# Shaping a minibinder for the exocyst subunit EXOC6/Sec15

The target is a protein containing the C-terminal domain of EXOC6/Sec15, part of the exocyst complex that tethers secretory vesicles to the plasma membrane. Its binding site is a largely helical surface, with a hydrophobic stretch bordered by loops and acidic side chains.

Target sequence: MWDFSLFSHTSAYCINGGLSGFNVSLIHNLFEIAQTACMSACKHISTSLMELLLNPEVRQISIGALHQLNADVKECESFARAGPVAGFQGDTLLLAFSDLRQLLDLFTQWDWSTYLVDYGKPTCKYLRVNPHTSLALLEKMKETSRKNNVFAQFRKTDRDRQKLIDTIIKQLRNLITQQQA

The starting binder has 69 residues and lays two helices against this site: QDHDDLSSEEKKDAFKSIAKAFKRFKRVLRRTARTLGFDDKNKKVSRLLERIIESFEQEFETMQELLEN

Co-folded model of the target and the binder:
Amino acid sequence: MWDFSLFSHTSAYCINGGLSGFNVSLIHNLFEIAQTACMSACKHISTSLMELLLNPEVRQISIGALHQLNADVKECESFARAGPVAGFQGDTLLLAFSDLRQLLDLFTQWDWSTYLVDYGKPTCKYLRVNPHTSLALLEKMKETSRKNNVFAQFRKTDRDRQKLIDTIIKQLRNLITQQQA
Amino acid sequence: QDHDDLSSEEKKDAFKSIAKAFKRFKRVLRRTARTLGFDDKNKKVSRLLERIIESFEQEFETMQELLEN
Repeated sequence: MWDFSLFSHTSAYCINGGLSGFNVSLIHNLFEIAQTACMSACKHISTSLMELLLNPEVRQISIGALHQLNADVKECESFARAGPVAGFQGDTLLLAFSDLRQLLDLFTQWDWSTYLVDYGKPTCKYLRVNPHTSLALLEKMKETSRKNNVFAQFRKTDRDRQKLIDTIIKQLRNLITQQQA
Repeated sequence: QDHDDLSSEEKKDAFKSIAKAFKRFKRVLRRTARTLGFDDKNKKVSRLLERIIESFEQEFETMQELLEN
């Protein structure tokens, strides 16, 4: 028996909220099973990619790695957008990638002014981005000094990037403190 | 098609689409792991990646069994 507890979607069948999730006796045709499996796959890859990105064993992440991850996520979104199983309305499968999409957009576009100004407003374009997740990822992007760096001519630029990241981290921590007041 | 039986051909097409999704997503997962620096030398990370891939394979096997019955 399938366990749908990994999915927060509203397509839960008569067995609610529990680890028993999937009840075959309530599925009336193979399209319902196929739709459920397709949504399960999309949500599973989305949560798995997020888990890899935020894993403590990944200590440093370059902006180039984030751009490559963004390309990988676009491949998954392209599959979801193509409507691989009939019966999904519009962009329903794309909702599985919403958290990851907003996080990657924020970081690849470096749009912190928008995030910091709009945070907490229902119109925020990064509504699904948790500030604690942003802090964790920013810490991974921050570079410490390198011994014997082959990019020595860019060492000044690396220090300027670290200062910019530290400024954003400070602003995010202030934001979290204000939210708690 | 809530109450219509699927033809044998429609059943096969749905299964093929889902199998394609699982295969594609596993490939993406492995590629992302390489981009993030996950390699064989870090056993904790290798075990995490293996657990995630095994979870995908288990979900596919469960779906396959449901479609065959």

Each mutant is compared with the parent sequence, meaning the best design up to that point. All structures and binding effects here are model predictions, so experiments could show something different.

## 1. Leucine and phenylalanine trade places

What does D2→S/L36→F/F56→L/M63→Q do to the starting binder? Its D2 has no steady contact, L36 rests on target L52, L53, V58 and I61, F56 on target H44 and I45, and M63 on target A37.

Predicted binding is weaker, and the parent stays. Binder F36 additionally reaches target A65 and L69, but L56 loses target I45 while adding a backbone hydrogen bond to H44. That lost packing may matter, though no substitution is isolated.

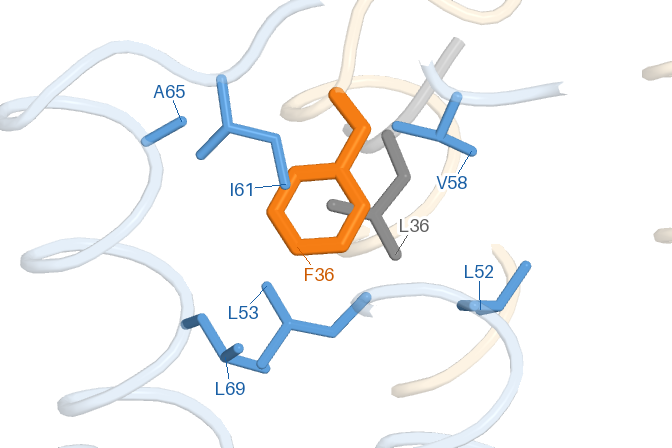
L36→F beside target L52, V58, I61 and L69, with the old side chain gray, the new one orange and target residues blue. Throughout, dashed lines are the polar contacts of just the one model drawn; the text follows the consensus of the predictions, so the two can differ.

## 2. The end of the first helix

Binder F38 lies against target L52, N55 and V58. What happens when F38→S removes its ring?

The mutant is predicted to bind more tightly and becomes the parent. Serine makes no steady contact, but the pose shifts: binder K20, L29 and T32 gain target F79, L49 and L52 respectively, while contacts with target L53 and E57 lapse. The bulky ring may have kept the helix from seating better.

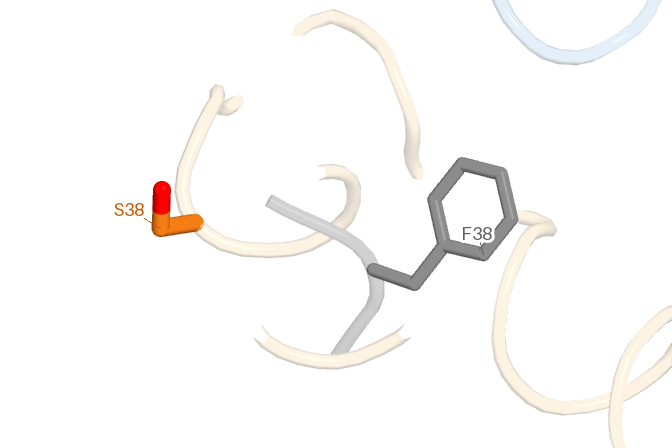
F38→S, with the old binder laid onto the new pose and no target residue close enough to draw.

## 3. Along the first helix and into the loop

How does A14→Y/A21→M/L36→I/D40→N fare? Binder A14 only grazes target A34, A21 touches target F79, L36 meets target L52, V58 and I61, and D40 has no steady partner.

Predicted binding is much stronger, and all four substitutions carry forward. Binder Y14 covers target F31, A34 and V85, M21 reaches target C38 and P84, and I36 keeps target V58 and I61. Binder N40 hydrogen-bonds to the backbone of target R59 and Q60. Filling hydrophobic space and securing the loop plausibly both help, but their shares cannot be separated.

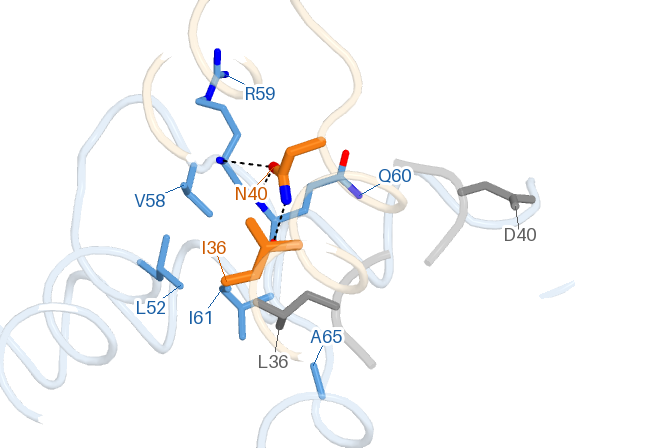
L36→I and D40→N near target V58, R59, Q60 and I61.

## 4. An aromatic ring at position 11

Binder K11 leans on target L30. Does K11→Y make a difference?

The substitution is predicted to be tolerated, with no clear gain, so the parent is kept. Tyrosine touches the same leucine and finds no further partner. Lysine's hydrocarbon stem may already supply what this contact needs.

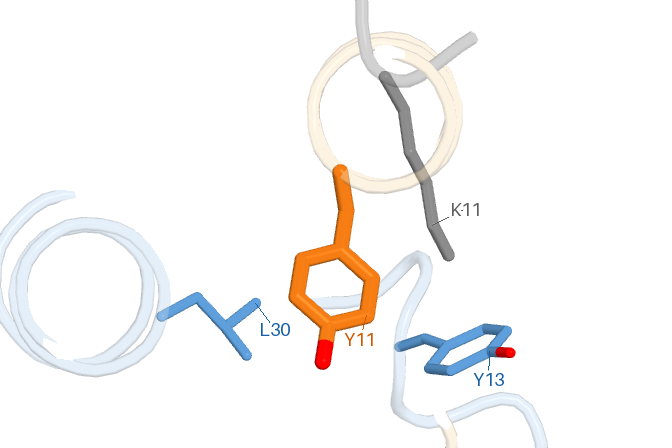
K11→Y beside target Y13 and L30.

## 5. Rings along the second helix

What follows from V28→L/F56→H/E59→F/L66→F? Binder V28 touches target D72 and C76, and F56 covers target H44 and I45. Binder E59 rests on target H44 and hydrogen-bonds to S40, while L66 brushes target I33.

This mutant is predicted to bind far more weakly and is dropped. Binder F66 gains target V24 and H56 hydrogen-bonds to target H44, but the mutated positions lose target C76, I45 and the S40 bond. These losses could together outweigh the gains.

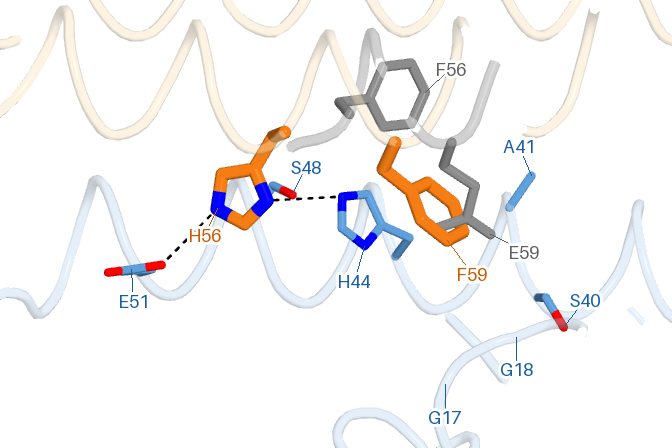
E59→F and F56→H near target S40, A41, H44 and S48.

## 6. Around the target's H44

Binder D2 has no steady partner, and S17 hydrogen-bonds to the backbone of target P84. Binder F56 and E59 both lie on target H44, also meeting I45 and S40 respectively. Where does D2→H/S17→L/F56→E/E59→H lead?

The combination is predicted to be damaging, leaving the parent in place. Binder E56 hydrogen-bonds to target H44 and S48, and H59 keeps the bond to target S40. However, target I45 loses its contact with position 56, and leucine 17 lacks the hydroxyl to bond with target P84. New polar contacts may not repay those losses.

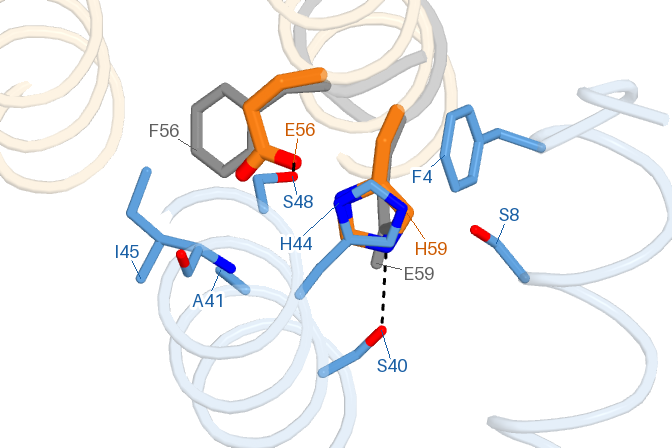
E59→H and F56→E near target S40, H44, I45 and S48.

## 7. A charge reversal

Binder D13 makes no steady contact with the target. Does D13→K matter?

Predicted binding is essentially unchanged, and the parent keeps aspartate. Lysine finds no partner either, which suggests that charge here has little bearing on the interface.

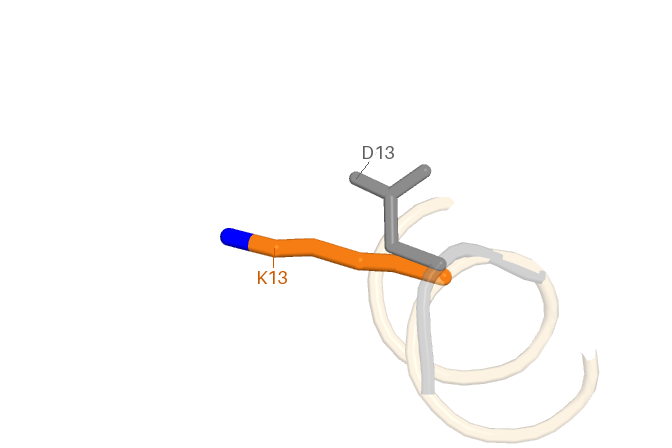
D13→K, with no target residue close enough to draw.

## 8. Among three leucines

How does the interface respond to T32→D? The binder's threonine nestles among target L49, L52 and L69.

The mutant is predicted to bind more weakly and is set aside. Aspartate keeps target L69, loses the other two leucines and sits close to target D72. Like-charge repulsion and the loss of threonine's methyl group are likely causes.

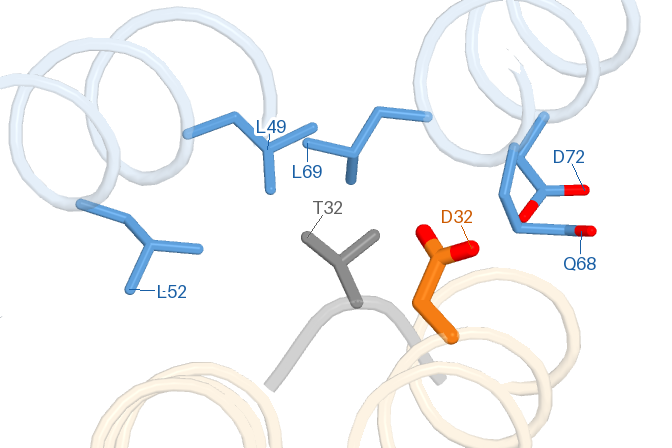
T32→D among target L49, L52, L69 and D72.

## 9. One long side chain for another

Binder M21 lies against target C38 and P84. What does M21→R do there?

Predicted binding is much weaker, so methionine stays. Arginine leaves both partners for target F79. Further along the helix, binder K11, Y14 and S17 lose contacts with target L30, V85 and P84 respectively. A charged tip probably suits this nonpolar spot poorly and unsettles its neighbors.

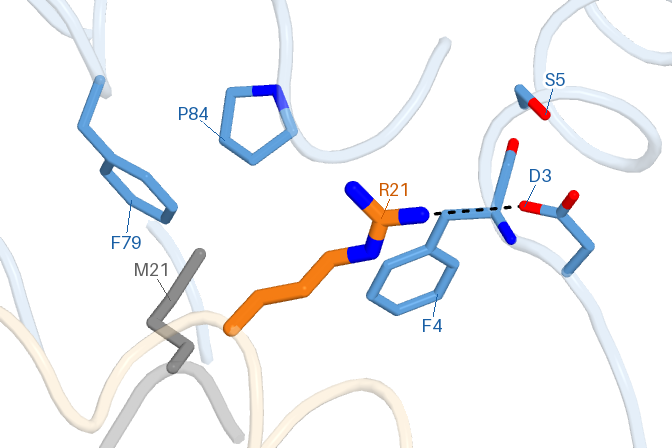
M21→R near target F79 and P84, with the old binder laid onto the new pose.

## 10. One more carbon

What comes of V45→I, a small enlargement of a binder residue that touches target E57?

It is predicted to be damaging, and valine is retained. Isoleucine keeps target E57 and adds V58, so the contacts do not explain the decline.

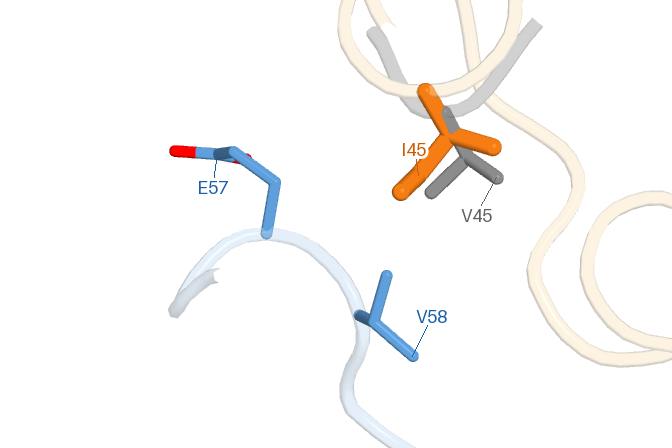
V45→I beside target E57 and V58.

## 11. Arginine or lysine

Binder R24 rests on target F79 and forms a salt bridge with target E75. How does R24→K compare?

The two are predicted to bind about equally, and the parent stands. Lysine preserves both interactions, so a positive charge on a long stem appears sufficient.

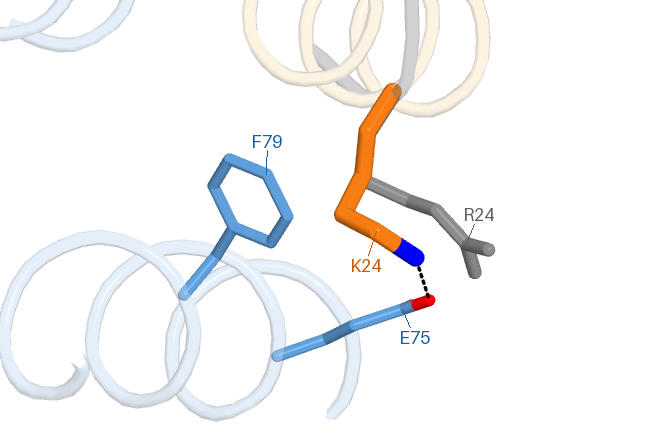
R24→K beside target E75 and F79.

## 12. The N-terminal loop

What is the effect of H3→E? The binder's histidine touches target H28 and N29 and hydrogen-bonds to the H28 backbone.

The substitution is predicted to be tolerated, but offers no reason to replace the parent. Glutamate has no steady contact, suggesting that this peripheral attachment contributes little.

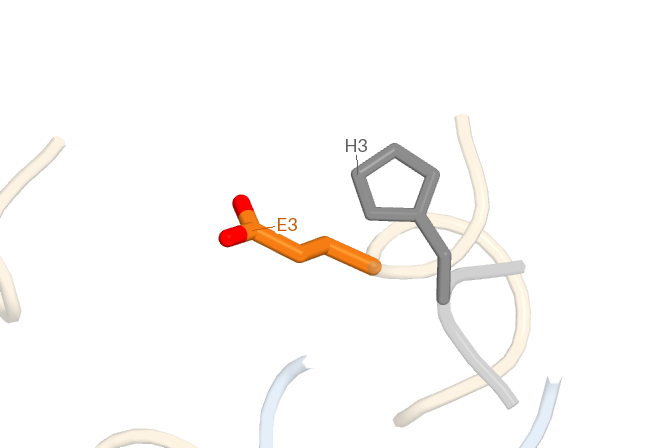
H3→E, with the old binder laid onto the new pose and no target residue close enough to draw.

## 13. The middle of both helices

Binder F25 reaches target A41, C42, I45, C76 and F97, and binder I52 touches target S48, E51 and L52. Binder E59 meets target S40 and H44, while T62 has no steady partner. How does F25→A/I52→L/E59→M/T62→E turn out?

Predicted binding is far weaker, and none of the substitutions is kept. Alanine 25 retains only target I45, and leucine 52 loses target E51. Methionine 59 gains target A41 but gives up the S40 hydrogen bond. An emptied hydrophobic pocket is a likely contributor, although it is not tested alone.

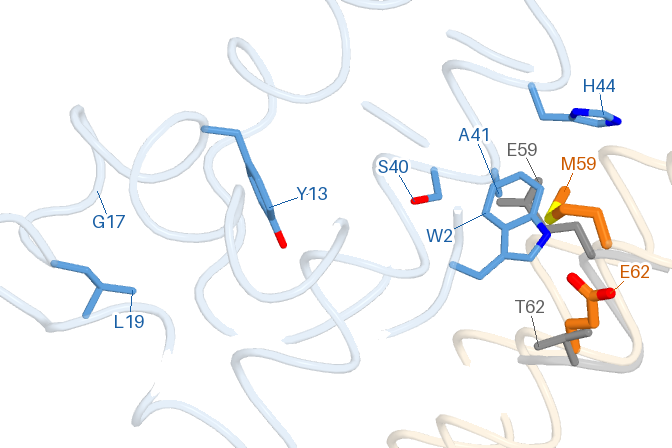
E59→M and T62→E, with target L19, S40, A41 and H44 nearby.

## 14. Positions 25 and 59 in different company

What about H3→E/I18→L/F25→A/E59→M? Binder H3 touches target H28 and N29, and I18 spans target A34, A37, C38 and V85. Binder F25 fills the pocket around target I45, and E59 bonds to target S40.

This mutant is also predicted to bind much more weakly and is discarded. Binder L18 keeps only target A37, and A25 only target I45. H3→E alone is predicted to change little, which points to the other three. Because F25→A and E59→M again occur together, their effects remain entangled.

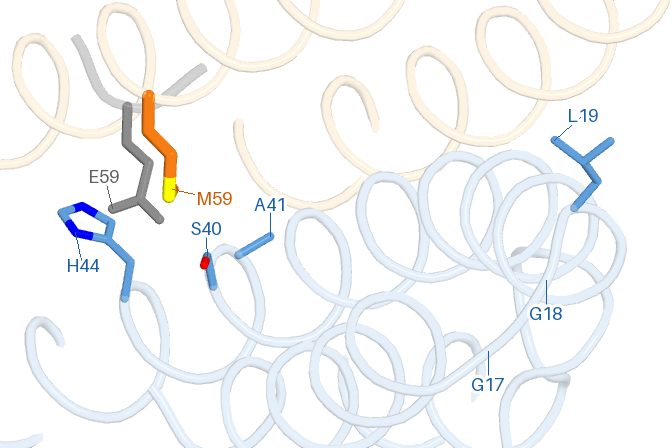
E59→M near target S40, A41 and H44.

## 15. Moving a positive charge

Binder R24 pairs with target E75, A33 skims target L52, F56 covers target H44 and I45, and M63 touches target A37. What does R24→L/A33→L/F56→L/M63→R bring?

Predicted binding is weaker, so the parent remains. Binder R63 adds a hydrogen bond to target S40, and L33 has no steady contact. Binder L24 gains target C76 but cannot form the salt bridge, and L56 again loses target I45. Either loss could contribute.

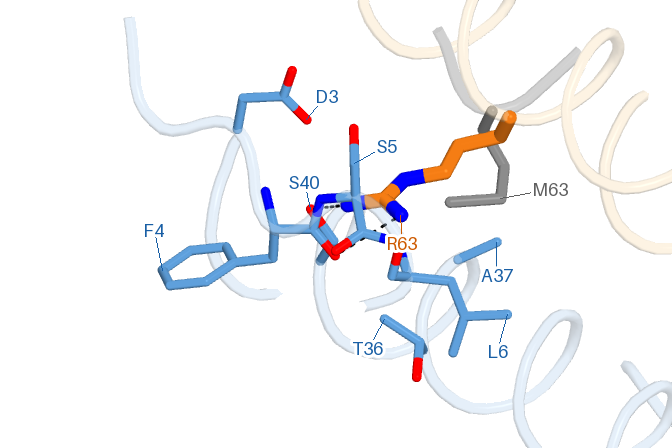
M63→R near target T36, A37 and S40.

## 16. Proline, glycine and charged residues

How does the binder respond to I18→P/F22→G/R31→E/K44→L? Its I18 spans target A34, A37, C38 and V85, and F22 rests on target A41. Its R31 forms a salt bridge with target D72, and K44 touches target E57.

The set is predicted to be severely damaging and is not adopted. Binder P18 loses target A37, G22 has no steady contact, L44 scarcely reaches target E57, and E31 brings a like charge near target D72. Proline and glycine also tend to destabilize helices, so several causes are plausible.

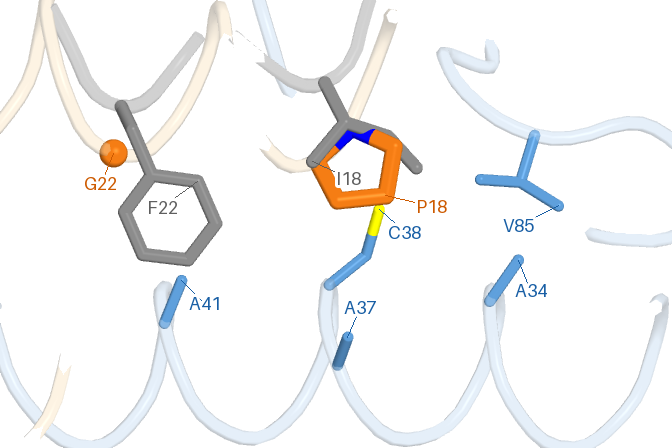
I18→P and F22→G near target A34, A37, C38, A41 and V85.

## What this target wants from a binder

The best design is mutant 3, which carries A14→Y/A21→M/L36→I/F38→S/D40→N relative to the start. It is predicted to bind much more tightly than the starting binder, with a confidently modelled interface.

Final sequence: QDHDDLSSEEKKDYFKSIAKMFKRFKRVLRRTARTIGSDNKNKKVSRLLERIIESFEQEFETMQELLEN

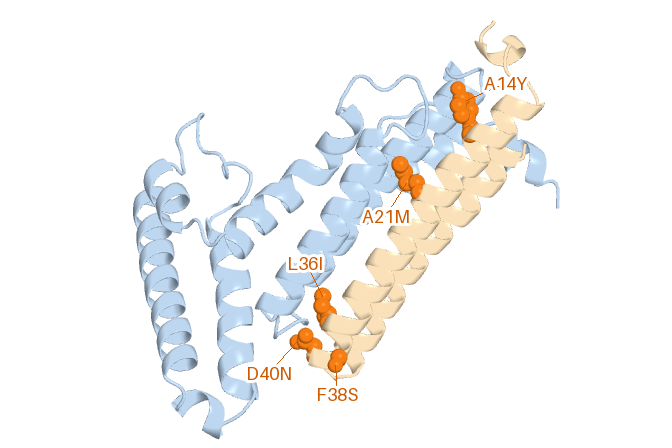
The whole final complex, with the target pale blue, the binder pale orange and side chains that differ from the start as orange spheres.

The predictions favor a hydrophobic face on the binder's first helix, with Y14, I18, M21, F22 and F25 covering the target from F31 to I45 and reaching P84 and V85. On the second helix they favor phenylalanine at binder position 56, against target H44 and I45. Of these positions, only 21 is tested alone.

Single substitutions also favor uncharged threonine at binder position 32, small serine over phenylalanine at 38, and valine over isoleucine at 45. The preferred model places positive side chains at binder positions 24 and 31, facing target E75 and D72, and N40 against the target's R59–Q60 backbone. Binder positions 3, 11 and 13 tolerate the alternatives tried.

The predictions argue against charge at binder positions 21 and 32 and, less directly, against shrinking F25, breaking the first helix or putting an acid at 31. Extra contacts alone do not ensure tighter predicted binding.